Student: Which surface of the target does the binder cover?

Tutor: A largely hydrophobic patch on a PRC-barrel domain-containing protein from unclassified Candidatus Bathyarchaeota, made of strands, short helices and loops. All the structures and binding outcomes we discuss are computed, and none is measured.

Student: The target sequence is: MFMRPSELEGKNVIETGGRILGTVSGIEFDLSSWKVTHLKVQLSYDSVESLGYKRPRLGRVEIKVPVDVVKAVSDVITIDKSIKDLRRPT

The starting nanobody is: QVQLQESGGGLVQAGGSLRLSCAGSGRFRDVSSNAWFRQAPGKEREFVSSIDTADGRTVYRDSVKGRFTIARDNAANAVYLQMNSLKPEDTAVYYCAALFLAALETYWGQGTQVTVSS

Modelled complex:
């Protein structure tokens, strides 16, 4: 394993409207620049339908959030996008 | 919030050894992992080795396995690269890097030149 996301795993991701989008379940990493490019976010129950995903029978929905939209990292992660901004196109 | 400074580079004959040092300041003890990269003239920067600060796990580029050893000394706020059995192909500027996952940032040193003569 090239790196571990344990320092970020489980943190709540808060969208601009103040709602919990989900929790960090992992990262994507670019080996050539040696930087994190995306957070993998396991969506909260309420966020799944709000973002336009179907609730799966098993497991949870996971999306990728580019680190470019992360506003702050603390006990929680805040992003500068709303649920509306992240919603799947129709 | 992490500053890195490499040292220990120089000129060495093929088959020789060098030990590179990376002195860390600021929040160096809070970083998630450290790495060495290198860049030869006219080439892209390439990964050499990394070490995870939590469990000490290391990764090496295949071409340096068995010859190079990365180590971290928390008390000294330093990371080292022991380079043995050096080859002319190892000639490059060597860069120290620090990955700070809690801030989603990567910090780089200024580099130190390693020249291996044949």
């Amino acid at each position: 394993m090239f790196m571990r996301p344990s320092e970020l795993e489980g943190k709540n991701v808060i969208e601009t409207g103040g709602r919990i989008l989900g929790t960090v379940s992992g990262i994507e990493f670019d080996l050539s620049s040696w930087k994190v490019t995306h957070l993998k976010v396991q969506l909260s129950y309420d966020s799944v339908e709000s973002l336009g995903y179907k609730r799966p029978r098993l497991g949870r929905v996971e999306i990728k959030v580019p680190v470019d939209v992360v506003k702050a990292v603390s006990d929680v992660i805040t992003i500068d996008k709303s649920i509306k901004d992240l919603r799947r196109p129709t | 919030q992490v500053q890195l400074q490499e040292s220990g580079g120089g000129l060495v004959q093929a088959g020789g050894s060098l030990r590179l040092s990376c002195a860390g300041s600021g929040r160096f003890r809070d970083v998630s992992s450290n790495a060495w990269f290198r860049q030869a003239p006219g080439k892209e920067r390439e990964f050499v080795s990394s070490i995870d600060t939590a469990d000490g796990r290391t990764v090496y580029r295949d071409s340096v396995k068995g010859r190079f050893t990365i180590a971290r000394d928390n008390a000294a706020n330093a990371v080292y690269l022991q380079m043995n059995s050096l080859k002319p192909e190892d000639t490059a500027v060597y860069y120290c890097a620090a990955l700070f996952l809690a801030a989603l940032e990567t910090y780089w040193g200024q580099g130190t030149q390693v020249t291996v003569s044949s």

How do they meet?

Tutor: The binder's CDR1, CDR3 and framework surround target Trp34, while CDR3 also reaches an aliphatic patch and CDR2 forms salt bridges with target Arg4. Numbering is sequential along each chain, with no antibody scheme. Mutated residues are always the binder's, and the partners they touch are the target's. Each trial is compared with the incumbent, the best design so far.

Student: The first trial is Ser50His + Ala97Gly + Leu104Thr. Ser50 grazes target Trp34, Ala97 rests against it, and Leu104 sits among Leu8, Val36, Leu39, Val67, Val70 and Val73. What happens?

Tutor: Predicted affinity falls, and no reliable pose emerges. Small, polar threonine probably suits that greasy patch poorly, but the three mutations cannot be separated.

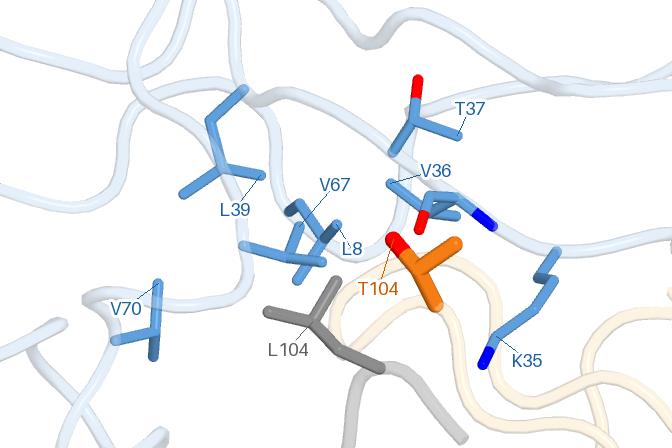
Leu104Thr overlaid on the earlier pose near target Leu8, Leu39 and Val70, with the old side chain gray, the new one orange and target residues blue. Each close-up shows one of several predicted models, with close polar atoms joined by dashes; only those that persist from model to model count as bonds in the text.

Student: What about Ser50Gln alone, replacing that light CDR2 contact with Trp34?

Tutor: It is predicted to stabilize the complex and becomes the incumbent. Gln50 lies against Trp34 and hydrogen-bonds to the backbone of target Phe2. Its longer side chain apparently bridges a gap that serine cannot.

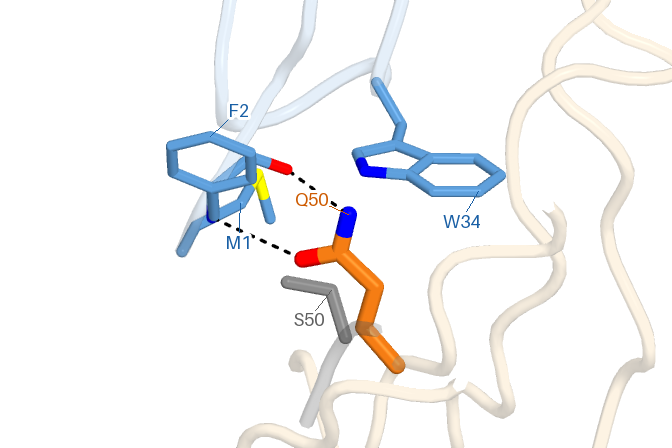
Ser50Gln with target Met1, Phe2 and Trp34.

Student: And Val59Ile, where the CDR2 valine touches target Met1?

Tutor: Predicted affinity is about unchanged, so Val59 stays. Isoleucine reaches Phe2 as well as Met1, but extra contact at the target's chain end seems to add little.

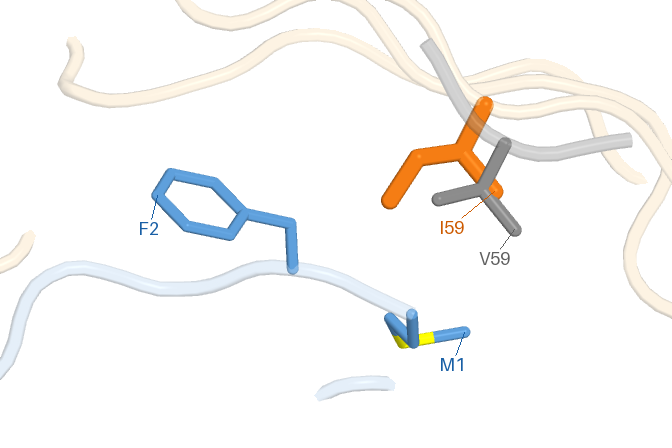
Val59Ile with target Met1 and Phe2.

Student: Next is Ser32Phe + Leu101Val + Leu104Phe. Ser32 hydrogen-bonds to target Glu7, Leu101 touches Met3 and Glu7, and Leu104 occupies the aliphatic patch.

Tutor: This is expected to be a much weaker binder, with no trustworthy placement. Losing the hydrogen bond, shortening residue 101 or crowding the patch with a ring could each contribute.

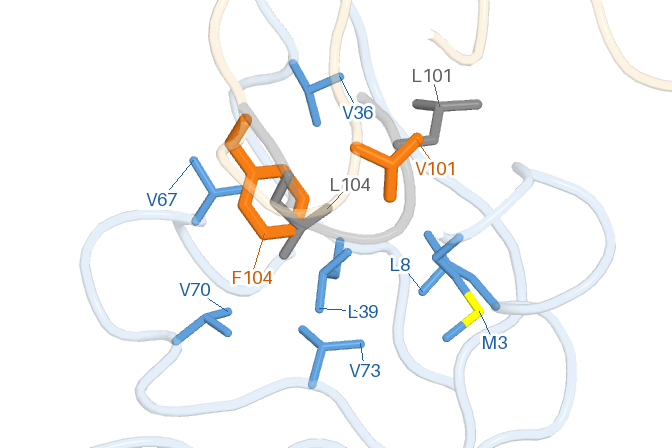
Leu104Phe and Leu101Val with target Met3, Leu8, Leu39 and Val73.

Student: How about Ser33Glu + Arg57Asn + Val59Glu? Ser33 lies against target Trp34, Arg57 brushes Phe2, and Val59 touches Met1.

Tutor: The set is predicted to be severely damaging, and its pose is uncertain. Placing carboxylates beside nonpolar groups may be costly, since they give up water without gaining a partner.

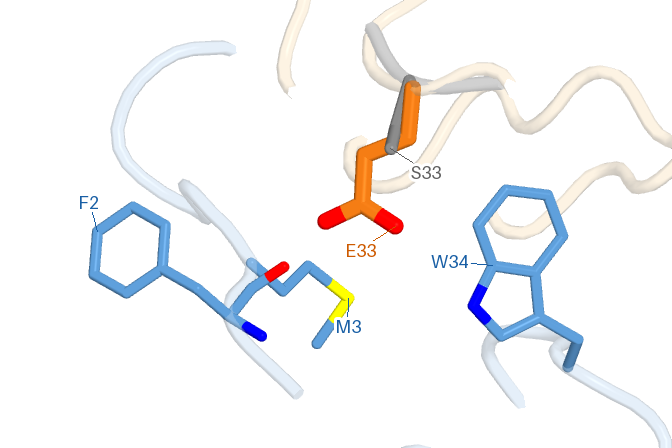
Ser33Glu overlaid on the earlier pose near target Phe2, Met3 and Trp34.

Student: Ser32Asn changes the CDR1 residue that hydrogen-bonds to target Glu7. How does it fare?

Tutor: Predicted affinity rises, and Asn32 is carried forward. The bond to Glu7 remains. The amide may meet the carboxylate at a better distance, though the contacts alone do not explain the gain.

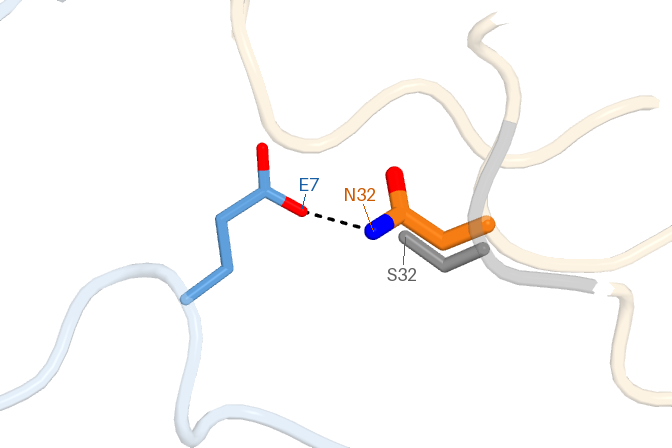
Ser32Asn with target Glu7.

Student: And Ala102Ser in CDR3? The alanine only skims target Glu7 and Val73.

Tutor: It is predicted to destabilize the complex greatly. Ser102 still skims Val73, but the binder's Leu101 loses contact with target Leu8. The hydroxyl may shift the loop in this design.

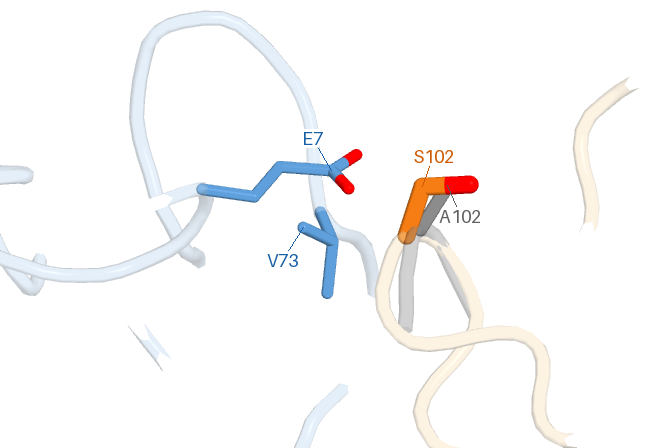
Ala102Ser with target Glu7 and Val73.

Student: What of Leu101Ile + Ala102Ser + Glu105Arg? Leu101 touches target Met3 and Leu8, Ala102 skims Glu7 and Val73, and Glu105 grazes Lys35.

Tutor: A weaker binder is expected, so the incumbent stays. Ile101 keeps Met3 and Leu8, Ser102 lightly meets Glu7, Leu8 and Val73, and Arg105 finds no lasting partner. Reversing the charge near Lys35 might cost something, but that mutation is not isolated.

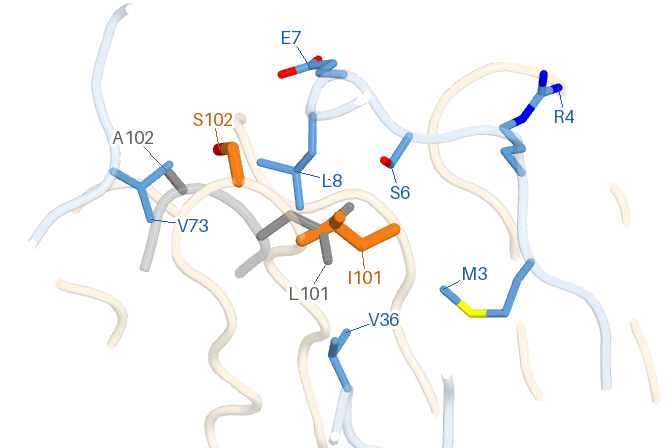
Leu101Ile and Ala102Ser with target Met3, Glu7, Leu8 and Val73.

Student: Now Ser33Lys + Arg57Tyr + Phe100Leu. Ser33 touches target Trp34, Arg57 rests on Phe2, and Phe100 has no consistent partner.

Tutor: The combination is predicted to be advantageous, and all three enter the incumbent. Lys33 contacts Met3 and Trp34, while Tyr57 and Leu100 make no steady contact. The binder's Gln50 leaves Phe2 to hydrogen-bond with Trp34, and its Phe47 loses Met1. Lysine's long hydrocarbon stem may help cover the tryptophan, but the credit belongs to the set.

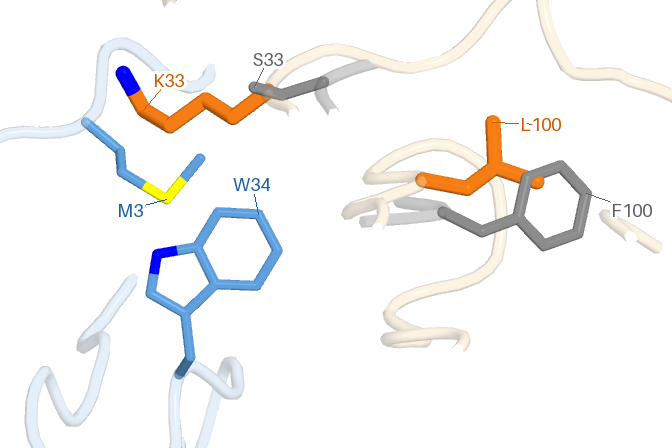
Ser33Lys and Phe100Leu with target Met3 and Trp34.

Student: What does Leu101Gln do, with the leucine now lying against target Met3?

Tutor: Predicted affinity falls sharply, leaving no dependable pose. Glutamine is similar in size but polar, which suggests that this CDR3 position needs a hydrophobic side chain.

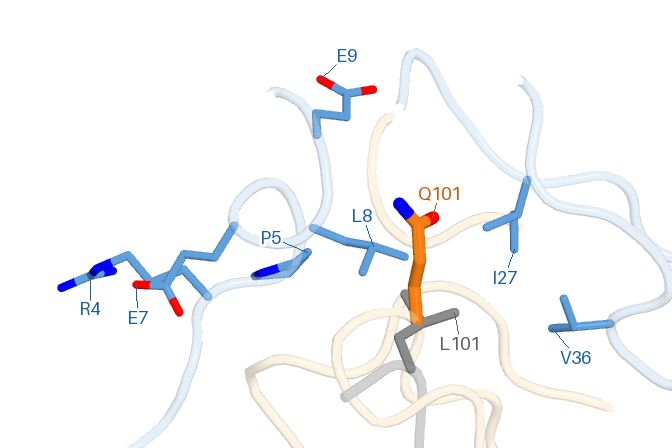
Leu101Gln with target Pro5, Glu7, Leu8 and Ile27.

Student: And Leu104Gln? That leucine currently nestles against target Leu39, Val70 and Val73.

Tutor: It is predicted to be highly damaging, and the binder has no clear placement. Those aliphatic side chains offer an amide no hydrogen bonds, so burying it is probably expensive.

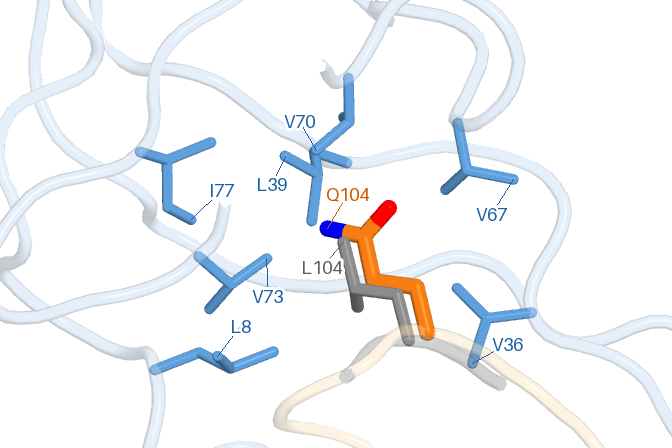
Leu104Gln overlaid on the earlier pose near target Leu39, Val70 and Val73.

Student: What about Leu104Pro, replacing the same contacts?

Tutor: A far weaker binder is expected, again without a credible pose. Proline is nonpolar, but it is short and restricts the backbone. The patch seems to need leucine's reach and shape as well as its greasiness.

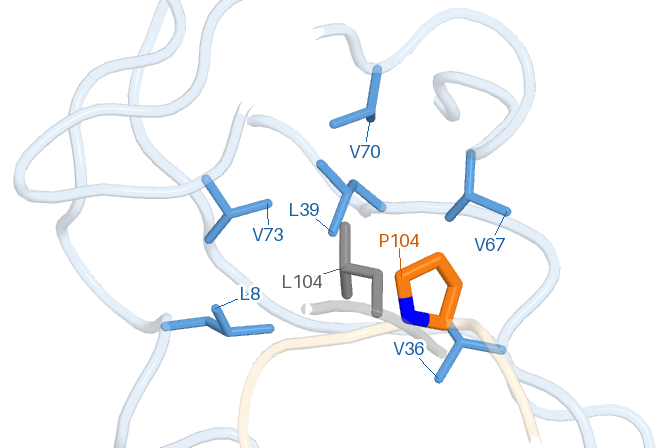
Leu104Pro overlaid on the earlier pose near target Leu39, Val70 and Val73.

Student: Leu99Ile changes a CDR3 residue that sits against target Phe29 and Trp34. What is the result?

Tutor: It is predicted to destabilize the complex severely, and the pose is unresolved. Isoleucine has the same atoms but branches nearer the backbone, which may spoil the fit against the two rings.

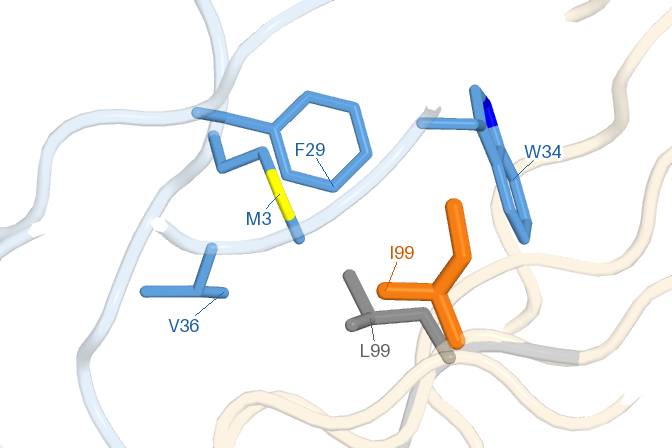
Leu99Ile overlaid on the earlier pose near target Phe29 and Trp34.

Student: Then Ala35Tyr + Leu101Val + Leu104Phe? Ala35 touches target Trp34, Leu101 touches Met3, and Leu104 meets Leu39, Val70 and Val73.

Tutor: Predicted affinity drops steeply, with no convincing arrangement of the chains. Tyrosine may crowd Trp34, but the other two mutations also appeared in an earlier heavy loss, so its share is unknown.

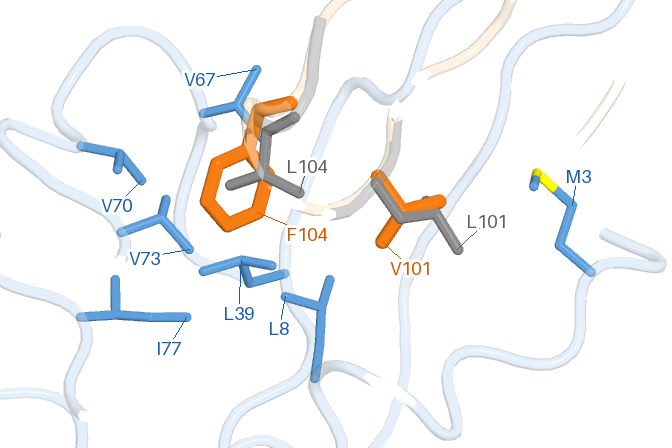
Leu104Phe and Leu101Val with target Met3, Leu8, Leu39 and Val73.

Student: And Gln50Gly, where the glutamine hydrogen-bonds to target Trp34?

Tutor: That is expected to be a weaker binder. Gly50 merely brushes Phe2. The binder's Lys33 gains a hydrogen bond to the Phe2 backbone, and its Tyr57 and Val59 settle against that residue, but these contacts apparently cannot replace the glutamine.

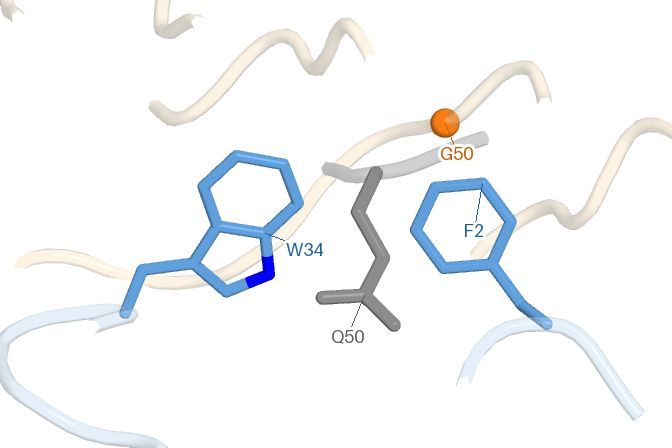
Gln50Gly with target Phe2 and Trp34.

Student: Leu101Ile + Ala102Ser + Glu105Arg comes up on the present incumbent. Here Leu101 touches target Met3, Ala102 skims Glu7 and Val73, and Glu105 has no steady partner.

Tutor: This time the set is predicted to stabilize the complex, and it is carried forward. Ile101 now contacts Pro5, Glu7, Leu8 and Ile27. Ser102 lightly meets Glu7, Leu8 and Val73, and Arg105 stays unengaged. The background differs from the earlier attempt by Ser33Lys + Arg57Tyr + Phe100Leu, which may let CDR3 seat differently. The same mutations can thus have opposite predicted effects in different designs.

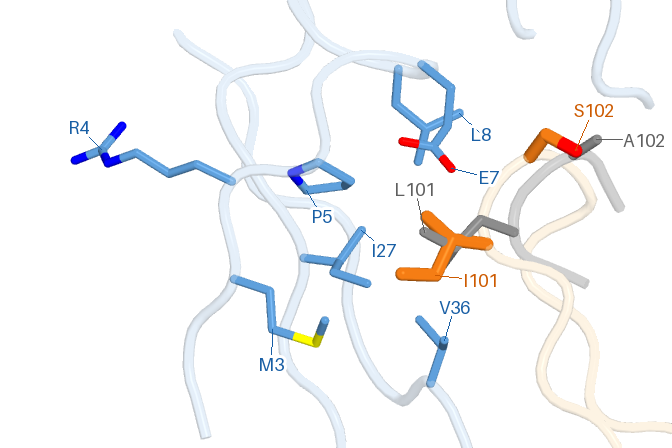
Leu101Ile and Ala102Ser with target Pro5, Glu7, Leu8 and Ile27.

Student: What about Thr106Ala? The threonine lies against target Trp34 and hydrogen-bonds to its backbone.

Tutor: It is predicted to be very damaging. Ala106 still touches Trp34, but the hydrogen bond is gone. The binder's Asn32 loses its bond to Glu7, Ile101 loses Pro5 and Glu7, and Asp30 comes close to the like-charged Glu7, although Lys33 gains Phe29. The hydroxyl probably helps hold the whole interface in register.

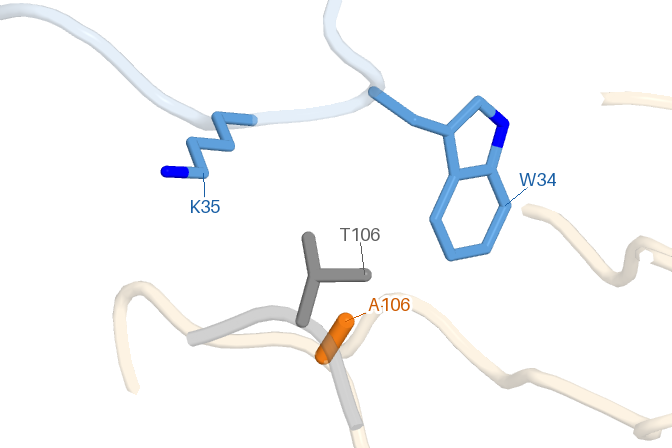
Thr106Ala with target Trp34 and Lys35.

Student: And Ala103Met, where the CDR3 alanine just grazes target Val73?

Tutor: Predicted affinity falls a long way. Met103 still only grazes Val73, while the binder's Asn32 and Ile101 both lose Glu7. The added bulk seems to disturb the pose without finding a pocket.

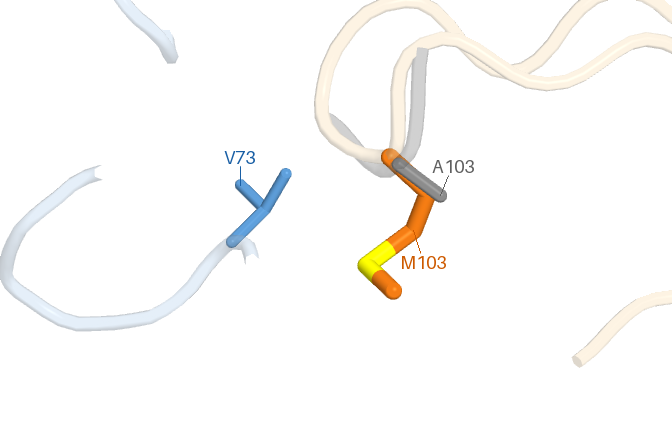
Ala103Met with target Val73.

Student: How does Leu99Met + Ile101Phe + Ser102Phe fare? Leu99 touches target Phe29 and Trp34, Ile101 meets Pro5, Glu7, Leu8 and Ile27, and Ser102 skims Glu7, Leu8 and Val73.

Tutor: A much weaker binder is expected, and no pose can be trusted. Adjacent rings may overfill the space, or methionine may fit worse than leucine. This trial cannot distinguish those explanations.

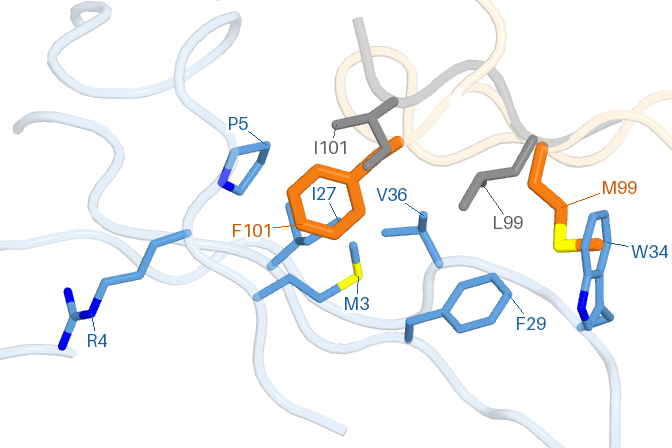
Ile101Phe and Leu99Met overlaid on the earlier pose near target Pro5, Ile27, Phe29 and Trp34.

Student: Which design is best overall?

Tutor: The one carrying Ser32Asn + Ser33Lys + Ser50Gln + Arg57Tyr + Phe100Leu + Leu101Ile + Ala102Ser + Glu105Arg. It is expected to be a far stronger binder than the start, and its modelled interface is confident.

Its sequence is: QVQLQESGGGLVQAGGSLRLSCAGSGRFRDVNKNAWFRQAPGKEREFVSQIDTADGYTVYRDSVKGRFTIARDNAANAVYLQMNSLKPEDTAVYYCAALLISALRTYWGQGTQVTVSS

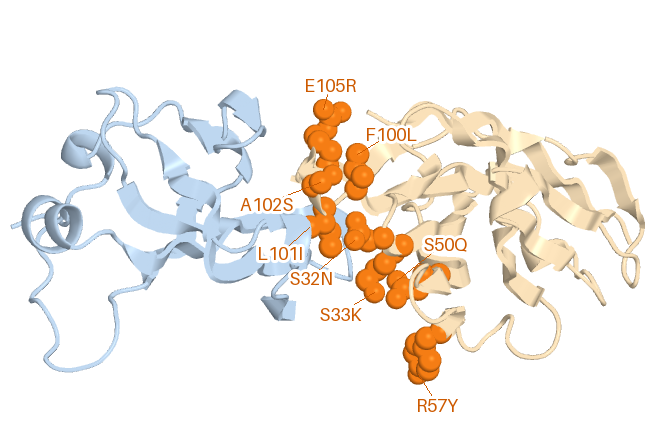
The whole final complex, with the target pale blue, the binder pale orange and side chains that differ from the start as orange spheres.

Student: So what does this target want from a binder?

Tutor: The predictions favor a close enclosure of target Trp34 by the binder's Lys33, Ala35, Phe37, Ala97 and Leu99, the last also meeting Phe29. They favor neutral hydrogen-bonding side chains at three binder positions: Gln50 for Trp34, Thr106 for its backbone, and Asn32 for Glu7.

They also favor well-fitted aliphatic side chains in CDR3. Leu104 suits the target's Leu8, Leu39, Val70 and Val73, while position 101 takes leucine or, in the final background, isoleucine against Pro5, Glu7, Leu8 and Ile27.

They argue against glutamine at binder positions 101 and 104, proline at 104, isoleucine at 99, added bulk at 103, and removing the hydrogen-bonding groups at 50 and 106. New aromatics at the core contacts and acids at 33 and 59 also look unfavorable, though they appear only in combinations. Serine at 102 is favored only with its companion mutations in the later background, so each change needs judging in the design that will carry it.